The site on this target, a GYF domain-containing protein from an unclassified Caudoviricetes virus, poses a mixed chemical problem. The carboxylates of Glu16, Asp19 and Asp47 lie beside a largely nonpolar stretch formed by Leu20, Tyr23, Trp26 and Pro49. A binder has to compensate the acids for any water it displaces while fitting closely against the hydrocarbon and rings next door.

Target sequence: MKIALDYDGTYTQDPEIWDLFLYNFWQRGHDVRVVTHRHAELDKIEDLPLGTQIIYTDGVAKKWYCEHREPFWVPDIWIDDKPKGILENGPLDMETIQKWRDNGYK

Starting nanobody: QVQLVESGGGLVQAGASLRLSCAASGSLVNDRSSIFGWYRQAPGKQRELVAAIFIRSGSTNYADSVKGRFTISRDRAKNMVYLQMNSLKPEDTAVYYCNFLLPMPGNPLDSWGQGTQVTVSS

Co-folded model of the target and the binder:
């Protein structure tokens, strides 16, 4: 199976249980990747198991991004605490905007 | 490429204490997603989890049968994992195994030591 795991509000709620989830699914040959609305250069994920593949959509709806952008990896299953972000662009909040401004996002 | 060597087993009387040690070696033993465990297997029984420690937070989990008597701990500087076993009972008699788990895409690690015998006489 190809499984898209959300990071913020999903993995971050209990990294230890998700690490066990990742172990078991990878042990059985499933392709589990993190798919996030974060920006790769301004809001990099630092806290995941070694070698975890991450798809950064930069606030773009996750399904559309996965279908139309490299690596064109389309999951069978979505695990996400805010499932609207799969079909809709993610919200921009002032903390995220300030982080991008502080890091020179253009 | 993770190697685990257990020590500290032996024959003791009920009510005694033992401390098991697990020496871990390899380049990945300090990865934050690493999980160390102690398992035990009595004759004719399936191997069961006794205690686990998550490297990420240092949080620990215990089997109900050992809670309050056993303590798992880690010395990061020495790459050692310990199981302090207090108030030992005859039903704690088993071979004790150190285990290492690392989630990685395509090649997750699940490494075991050779085990150390613990025998508790009444």
């Amino acid at each position: 199976m190809k499984i898209a795991l959300d990071y913020d509000g999903t993995y971050t709620q209990d990294p230890e249980i998700w690490d066990l989830f990742l172990y078991n699914f990878w042990q059985r040959g499933h392709d589990v990747r993190v798919v996030t609305h974060r920006h790769a250069e301004l809001d990099k994920i630092e806290d995941l198991p070694l070698g975890t593949q991450i798809i950064y959509t930069d606030g773009v709806a996750k399904k559309w991004y996965c279908e139309h952008r490299e690596p064109f990896w389309v999951p069978d299953i979505w695990i996400d605490d805010k499932p609207k972000g799969i079909l809709e662009n993610g919200p921009l909040d002032m903390e995220t905007i300030q982080k991008w401004r502080d890091n020179g996002y253009k | 490429q993770v190697q685990l060597v257990e020590s500290g087993g032996g024959l003791v009387q009920a009510g005694a204490s033992l401390r098991l040690s697990c020496a871990a070696s390899g380049s990945l033993v300090n990865d934050r997603s690493s999980i160390f465990g102690w398992y035990r297997q009595a004759p004719g029984k399936q191997r069961e989890l006794v205690a686990a420690i998550f490297i990420r937070s240092g949080s620990t989990n215990y089997a109900d049968s050992v809670k309050g008597r056993f303590t798992i701990s880690r010395d990061r500087a020495k790459n050692m994992v310990y199981l302090q076993m207090n108030s030992l009972k005859p039903e704690d008699t088993a071979v004790y195994y150190c285990n290492f788990l690392l989630p990685m895409p395509g090649n997750p690690l699940d490494s075991w030591g050779q085990g150390t015998q613990v025998t508790v006489s009444s």

Numbering runs sequentially along each chain, without an antibody scheme. All structures and binding changes here come from a prediction model, and none is measured. At the outset, the nanobody's CDR1 and CDR2 meet the acids, while CDR3 lies across Tyr23 and Trp26. This is our first working design.

## Trial 1: CDR1 and CDR3

The predicted outcome for Arg32→Asn/Pro103→Leu, relative to the working design, is a large loss. The binder's Arg32 forms a salt bridge with target Asp47, and its Pro103 nestles among target Asp19, Leu22, Tyr23, Trp26 and Pro49. The variant has no reliable placement, and the two mutations' effects cannot be separated.

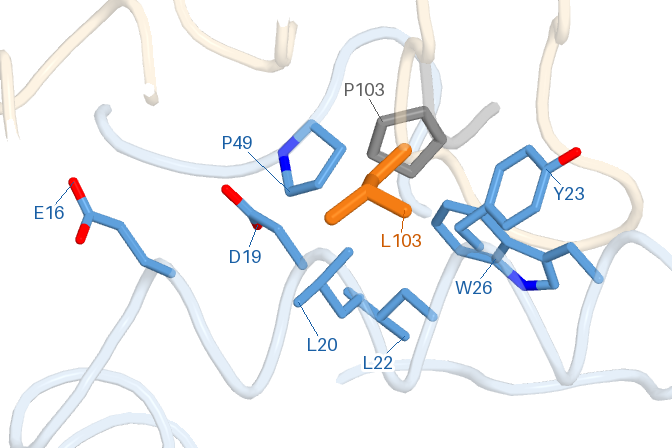
Pro103→Leu overlaid on the earlier pose near target Asp19, Tyr23 and Trp26, with the old side chain gray, the new one orange and target residues blue. Here and below, any dashes link polar atoms that lie close in one sampled model; the text goes by what most predictions agree on, which may be fewer bonds.

## Trial 2: Position 103

Computed against the working design, Pro103→Leu alone is strongly negative for binding, and no dependable pose emerges. Leucine keeps the nonpolar character but frees the backbone from proline's ring, which may unsettle CDR3 in this sequence context.

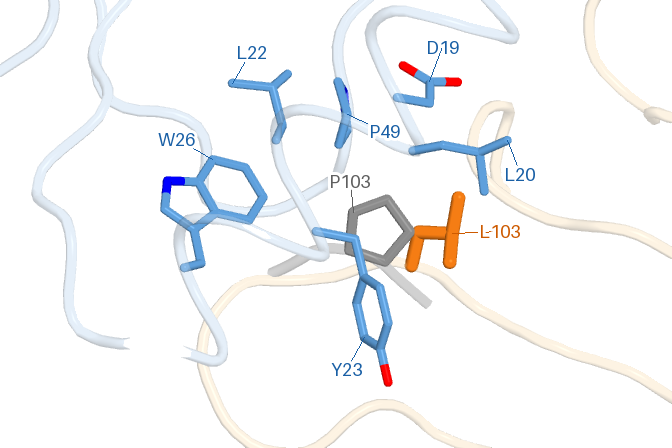
Pro103→Leu beside target Asp19, Tyr23, Trp26 and Pro49.

## Trial 3: Position 31

With Asp31→Asn, the nanobody is expected to bind less strongly. This CDR1 residue only grazes target Leu50, whether acid or amide, so the contacts do not explain the drop.

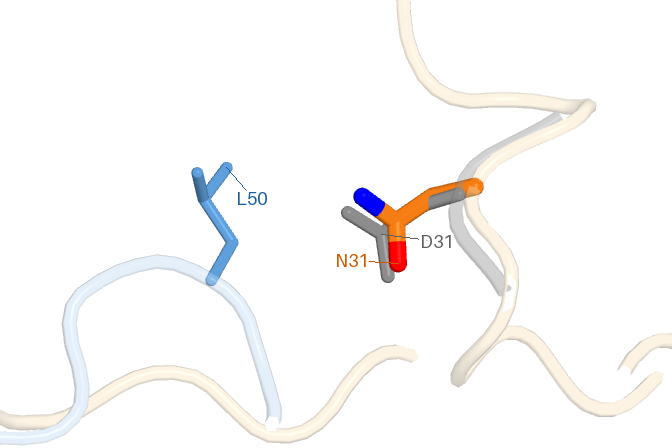
Asp31→Asn near target Leu50.

## Trial 4: CDR2 and CDR3

The model places Ser59→Met/Pro103→Phe far below the working design, without a trustworthy pose. Methionine cannot reproduce the hydrogen bond from Ser59 to target Glu16, and phenylalanine puts a large ring where compact proline sits. Either could be responsible.

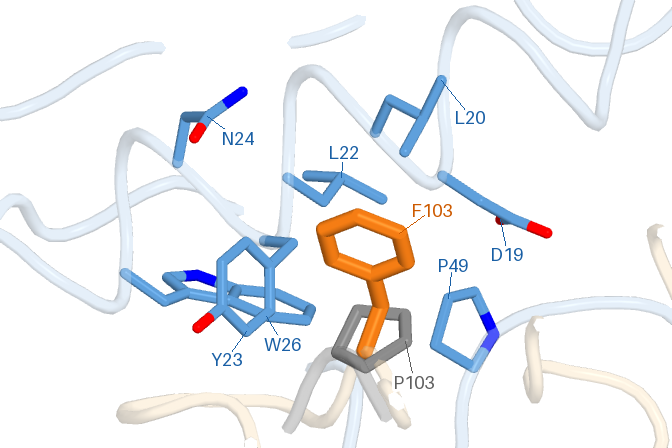
Pro103→Phe overlaid on the earlier pose near target Tyr23, Trp26 and Pro49.

## Trial 5: Position 108

For Pro108→Leu, the computed result is a heavy loss. In CDR3, Pro108 rests against target Tyr23, Trp26 and Gln27, whereas the leucine variant cannot be placed reliably. Proline probably supplies both loop rigidity and a good surface for the aromatic rings.

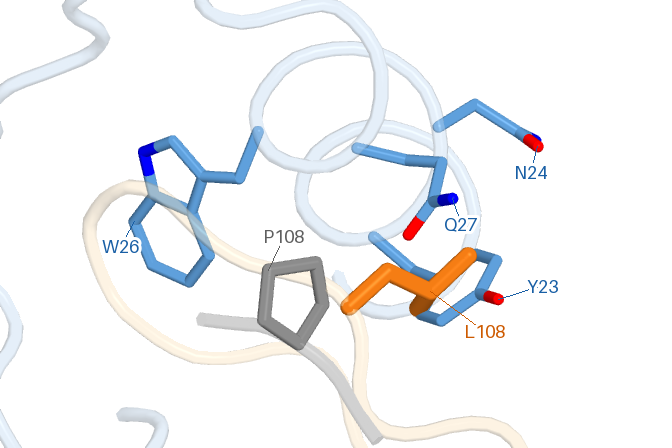
Pro108→Leu overlaid on the earlier pose beside target Tyr23, Trp26 and Gln27.

## Trial 6: Position 32

Modelled against the working design, Arg32→Glu is sharply unfavorable, and the pose becomes uncertain. A cation paired with target Asp47 gives way to another carboxylate, so repulsion is a likely cause.

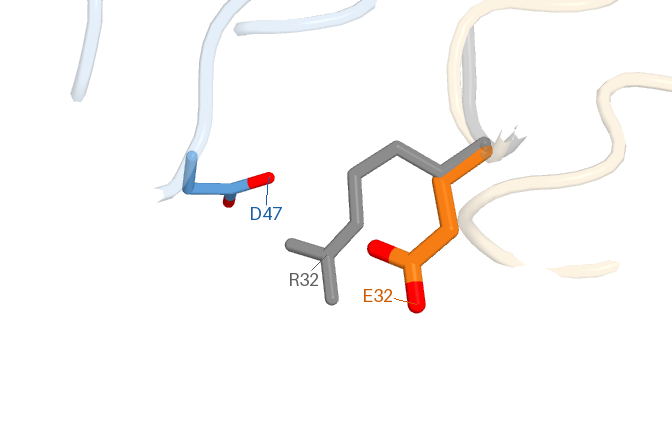
Arg32→Glu beside target Asp47.

## Trial 7: Position 31

Given Asp31→Leu, the nanobody is predicted to bind much more weakly. A leucine near target Leu50 could in principle add nonpolar contact, but no convincing complex forms. Aspartate's marginal contact offers no explanation, and an effect on CDR1's shape is only a possibility.

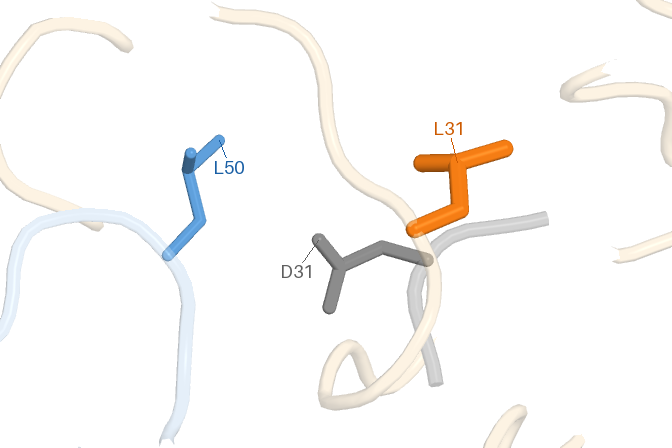
Asp31→Leu near target Leu50.

## Trial 8: Positions 54 and 102

Phe54→Trp/Leu102→Phe falls well below the working design in predicted binding, with no secure pose. The binder's Phe54 lies against target Glu16 and Leu20, while its Leu102 just brushes Tyr23. Both replacements add bulk, and either might crowd the fit.

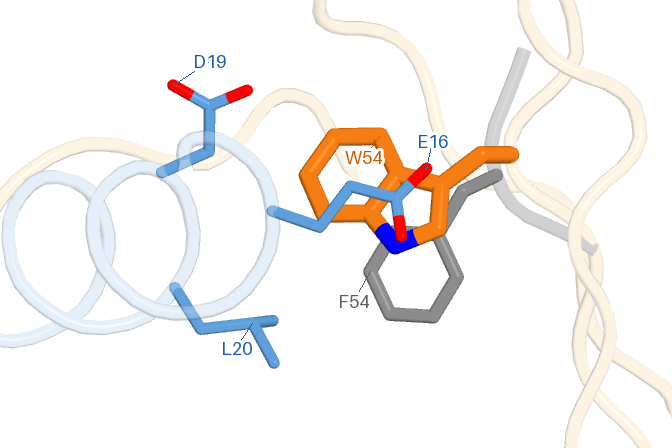
Phe54→Trp overlaid on the earlier pose near target Glu16, Asp19 and Leu20.

## Trial 9: Positions 31 and 54

The modelled outcome of Asp31→Phe/Phe54→Asn is a large loss, and the placement is unresolved. Asparagine removes the ring covering target Leu20, while the peripheral position 31 acquires one. Lost nonpolar packing is plausible, but neither mutation is isolated.

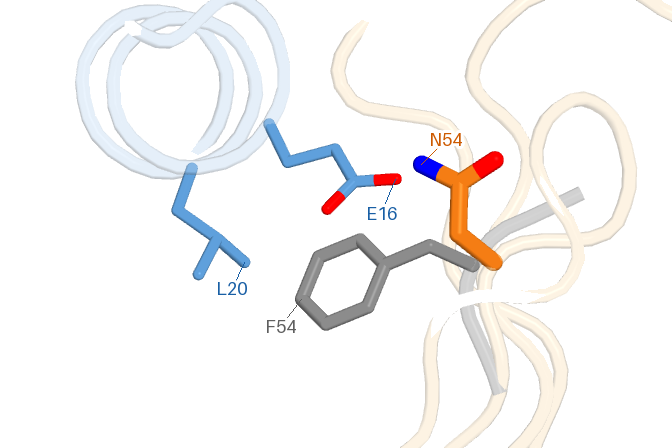
Phe54→Asn overlaid on the earlier pose beside target Glu16 and Leu20.

## Trial 10: Positions 57 and 105

In the computed comparison, Ser57→Glu/Pro105→Thr is very unfavorable and yields no reliable pose. Ser57 hydrogen-bonds to target Glu16 through both backbone and side chain, so glutamate there may be repelled. Threonine also replaces the proline that meets target Trp26 and Gly51.

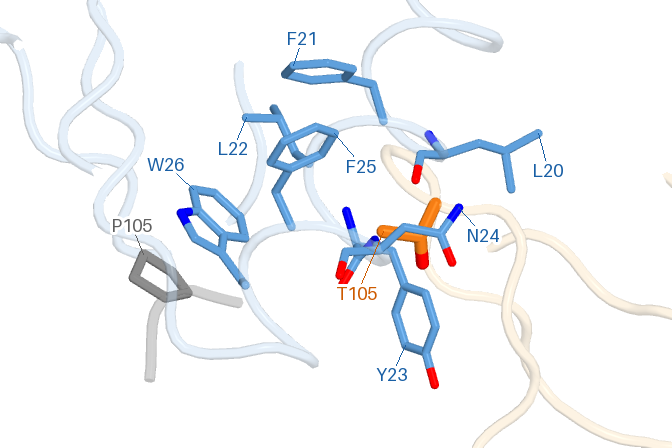
Pro105→Thr overlaid on the earlier pose near target Tyr23 and Trp26.

## Trial 11: Position 56

With Arg56→Phe, binding is expected to be far weaker. In CDR2, Arg56 bridges target Asp19 and Asp47, hydrogen-bonds to Tyr11 and lies along Pro15 and Glu16. Phenylalanine can provide none of the polar interactions, which probably explains why the model cannot settle on a pose.

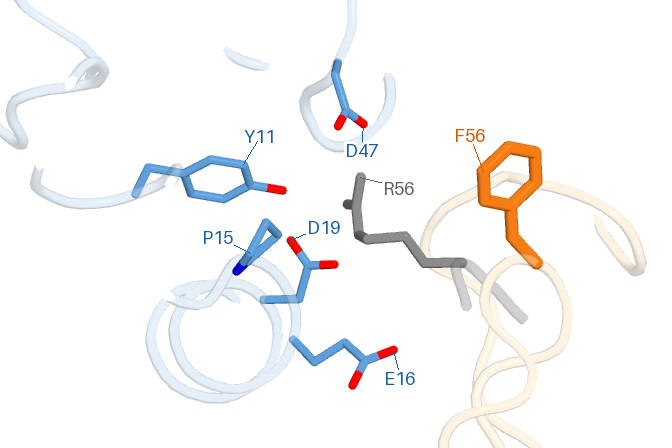
Arg56→Phe overlaid on the earlier pose among target Tyr11, Asp19 and Asp47.

## Trial 12: Position 101

The prediction puts Leu101→Asp far beneath the working design, with an uncertain placement. The binder's Leu101 leans on target Tyr23. Aspartate offers less nonpolar surface and is costly to strip of water, so it likely suits that ring poorly.

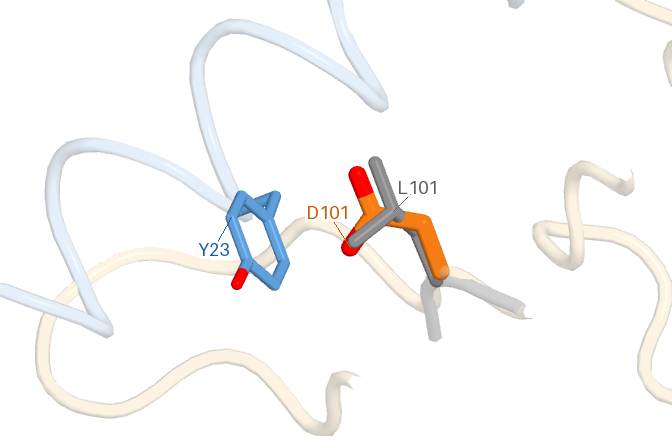
Leu101→Asp overlaid on the earlier pose beside target Tyr23.

## Trial 13: Positions 57 and 59

For Ser57→Ala/Ser59→Phe, the predicted result is a severe loss, without a credible pose. Both hydroxyls that bond to target Glu16 disappear together. The carboxylate may be left short of partners, though phenylalanine's bulk could also matter.

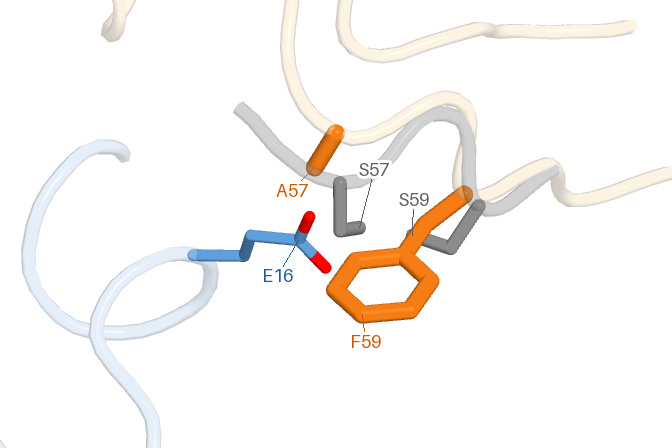
Ser57→Ala/Ser59→Phe overlaid on the earlier pose around target Glu16.

## Trial 14: Positions 31 and 103

Computed against the working design, Asp31→Asn/Pro103→Leu is strongly positive for binding, and it becomes the new working design. Asn31 has no persistent target contact, and Leu103 touches Asp19 and Tyr23, a smaller footprint than proline's. The binder's Gly106 gains a backbone hydrogen bond to target Gln27. Meanwhile, its Ile35 leaves target Leu20, Pro108 leaves Trp26, and Asp110 loses its hydrogen bond to Tyr23.

Each mutation alone is predicted to hurt, so the gain belongs to the pair. CDR3 seems to settle differently, but the contacts do not reveal why that requires Asn31.

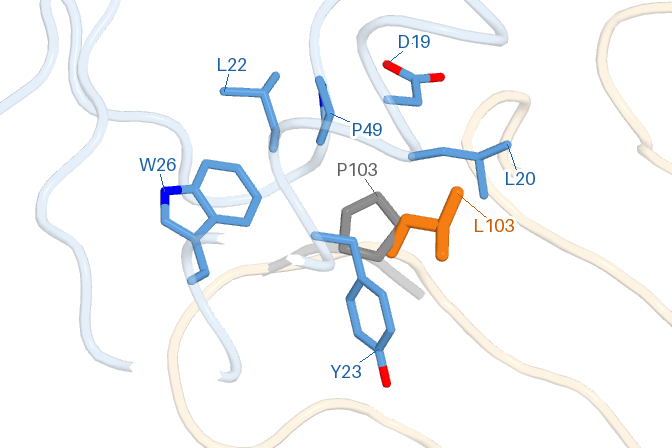
Pro103→Leu beside target Asp19, Tyr23 and Trp26.

## Trial 15: Position 103

With Leu103→Phe, the nanobody is predicted to bind much less strongly than the new working design, and its pose is unreliable. The space against target Asp19 and Tyr23 may be too tight for a phenyl ring, consistent with trial 4.

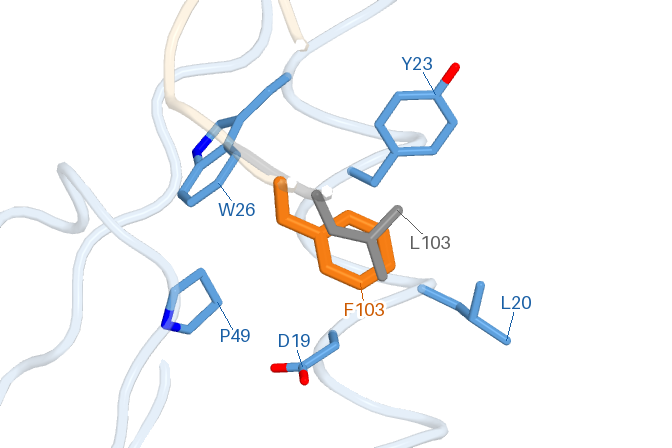
Leu103→Phe near target Asp19, Leu20 and Tyr23.

## Trial 16: Position 59

The model ranks Ser59→Gly below the working design. Ser59 now only skims target Glu16, and glycine makes no lasting contact. Losing even an occasional hydroxyl partner may matter, as may the added flexibility in CDR2.

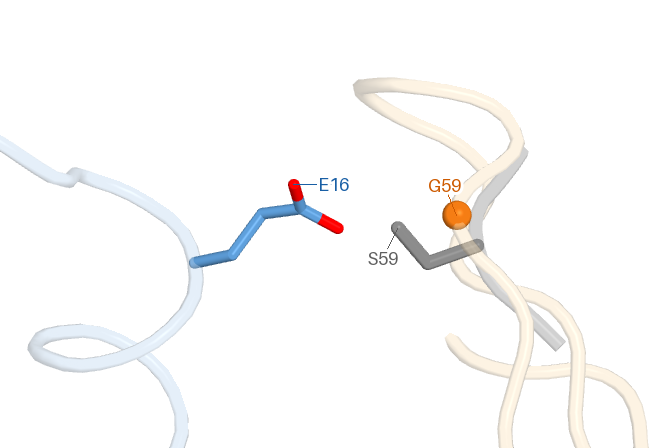
Ser59→Gly near target Glu16.

## Trial 17: Positions 104 and 105

The computed outcome for Met104→Trp/Pro105→Tyr is a large loss. Trp104 settles on target Leu50, replacing methionine's light contacts with Tyr23, Trp26, Gln27 and Leu50. Tyr105 keeps proline's contacts with Trp26 and Gly51 and adds a hydrogen bond between its backbone and Leu50's. The binder's Asn31, Arg32 and Leu103 also gain packing, on target Leu50, Asp47 and Leu20 respectively.

However, Arg56 loses its bonds to target Tyr11 and Asp19, and Gly106 its bond to Gln27. The two rings appear to shift the binder, trading polar anchors for less valuable packing.

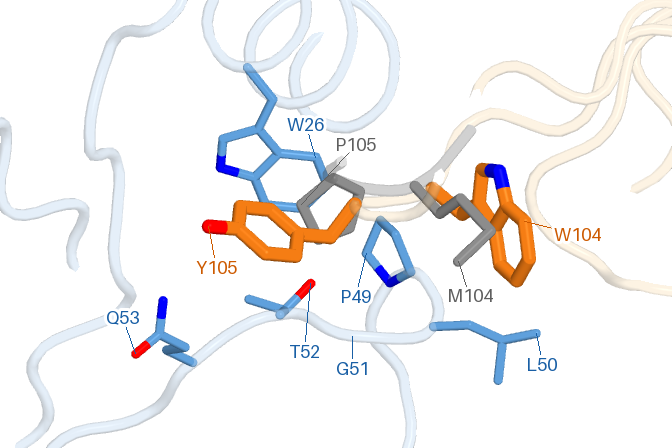
Met104→Trp/Pro105→Tyr beside target Trp26, Leu50 and Gly51.

## Trial 18: Position 55

Modelled against the working design, Ile55→Ser is positive for binding and is carried forward. Neither residue makes sustained contact with the target, so any effect is presumably indirect, perhaps on the CDR2 turn holding Phe54 and Arg56.

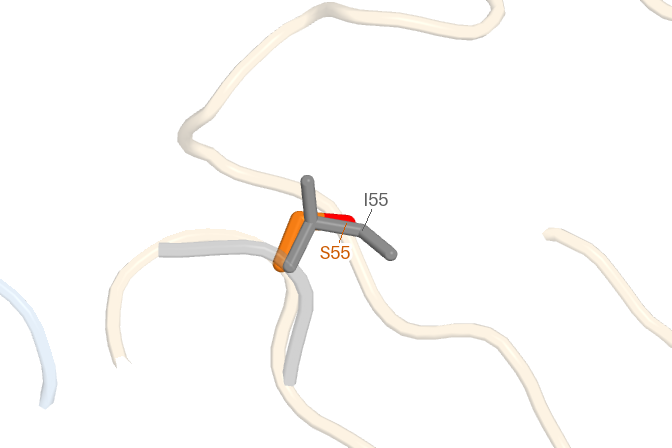
Ile55→Ser, with no target residue close enough to be drawn.

## The resulting design

The best design overall carries Asp31→Asn/Ile55→Ser/Pro103→Leu. It is predicted to bind far better than the start, with a confidently modelled interface.

Final sequence: QVQLVESGGGLVQAGASLRLSCAASGSLVNNRSSIFGWYRQAPGKQRELVAAIFSRSGSTNYADSVKGRFTISRDRAKNMVYLQMNSLKPEDTAVYYCNFLLLMPGNPLDSWGQGTQVTVSS

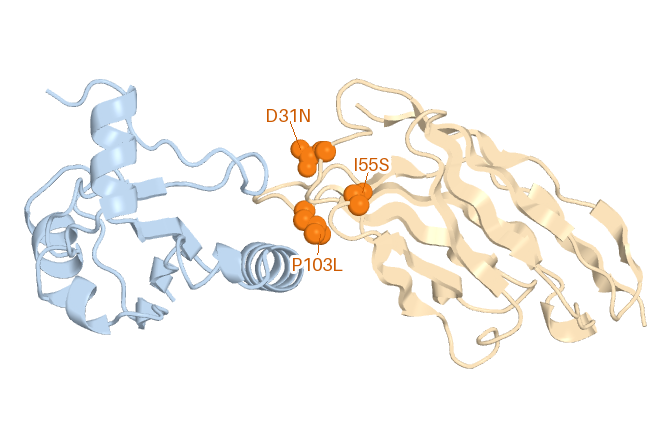
The whole final complex, with the target pale blue, the binder pale orange and side chains that differ from the start as orange spheres.

## What this target wants

The predictions favor cations and small hydrogen-bond donors facing the acids. The binder's Arg56 pairs with target Asp19 and Asp47 and bonds to Tyr11, while Arg32 also pairs with Asp47. Ser33 bonds to target Asp19, and Ser57 and Ser59 to Glu16.

Over the nonpolar stretch, they favor moderately sized hydrophobic residues: Phe54 on target Leu20, Leu101 and Leu103 on Tyr23, Pro105 on Trp26, and Pro108 on Tyr23 and Gln27. The Gly106 backbone adds a bond to Gln27. Leu103 is favored only together with Asn31, and Ser55 helps without touching the target.

The predictions argue against replacing either arginine, putting acids opposite the carboxylates or Tyr23, and adding aromatic bulk to CDR3, although several of these warnings rest on paired mutations. Extra packing is not expected to pay when it displaces the polar anchors.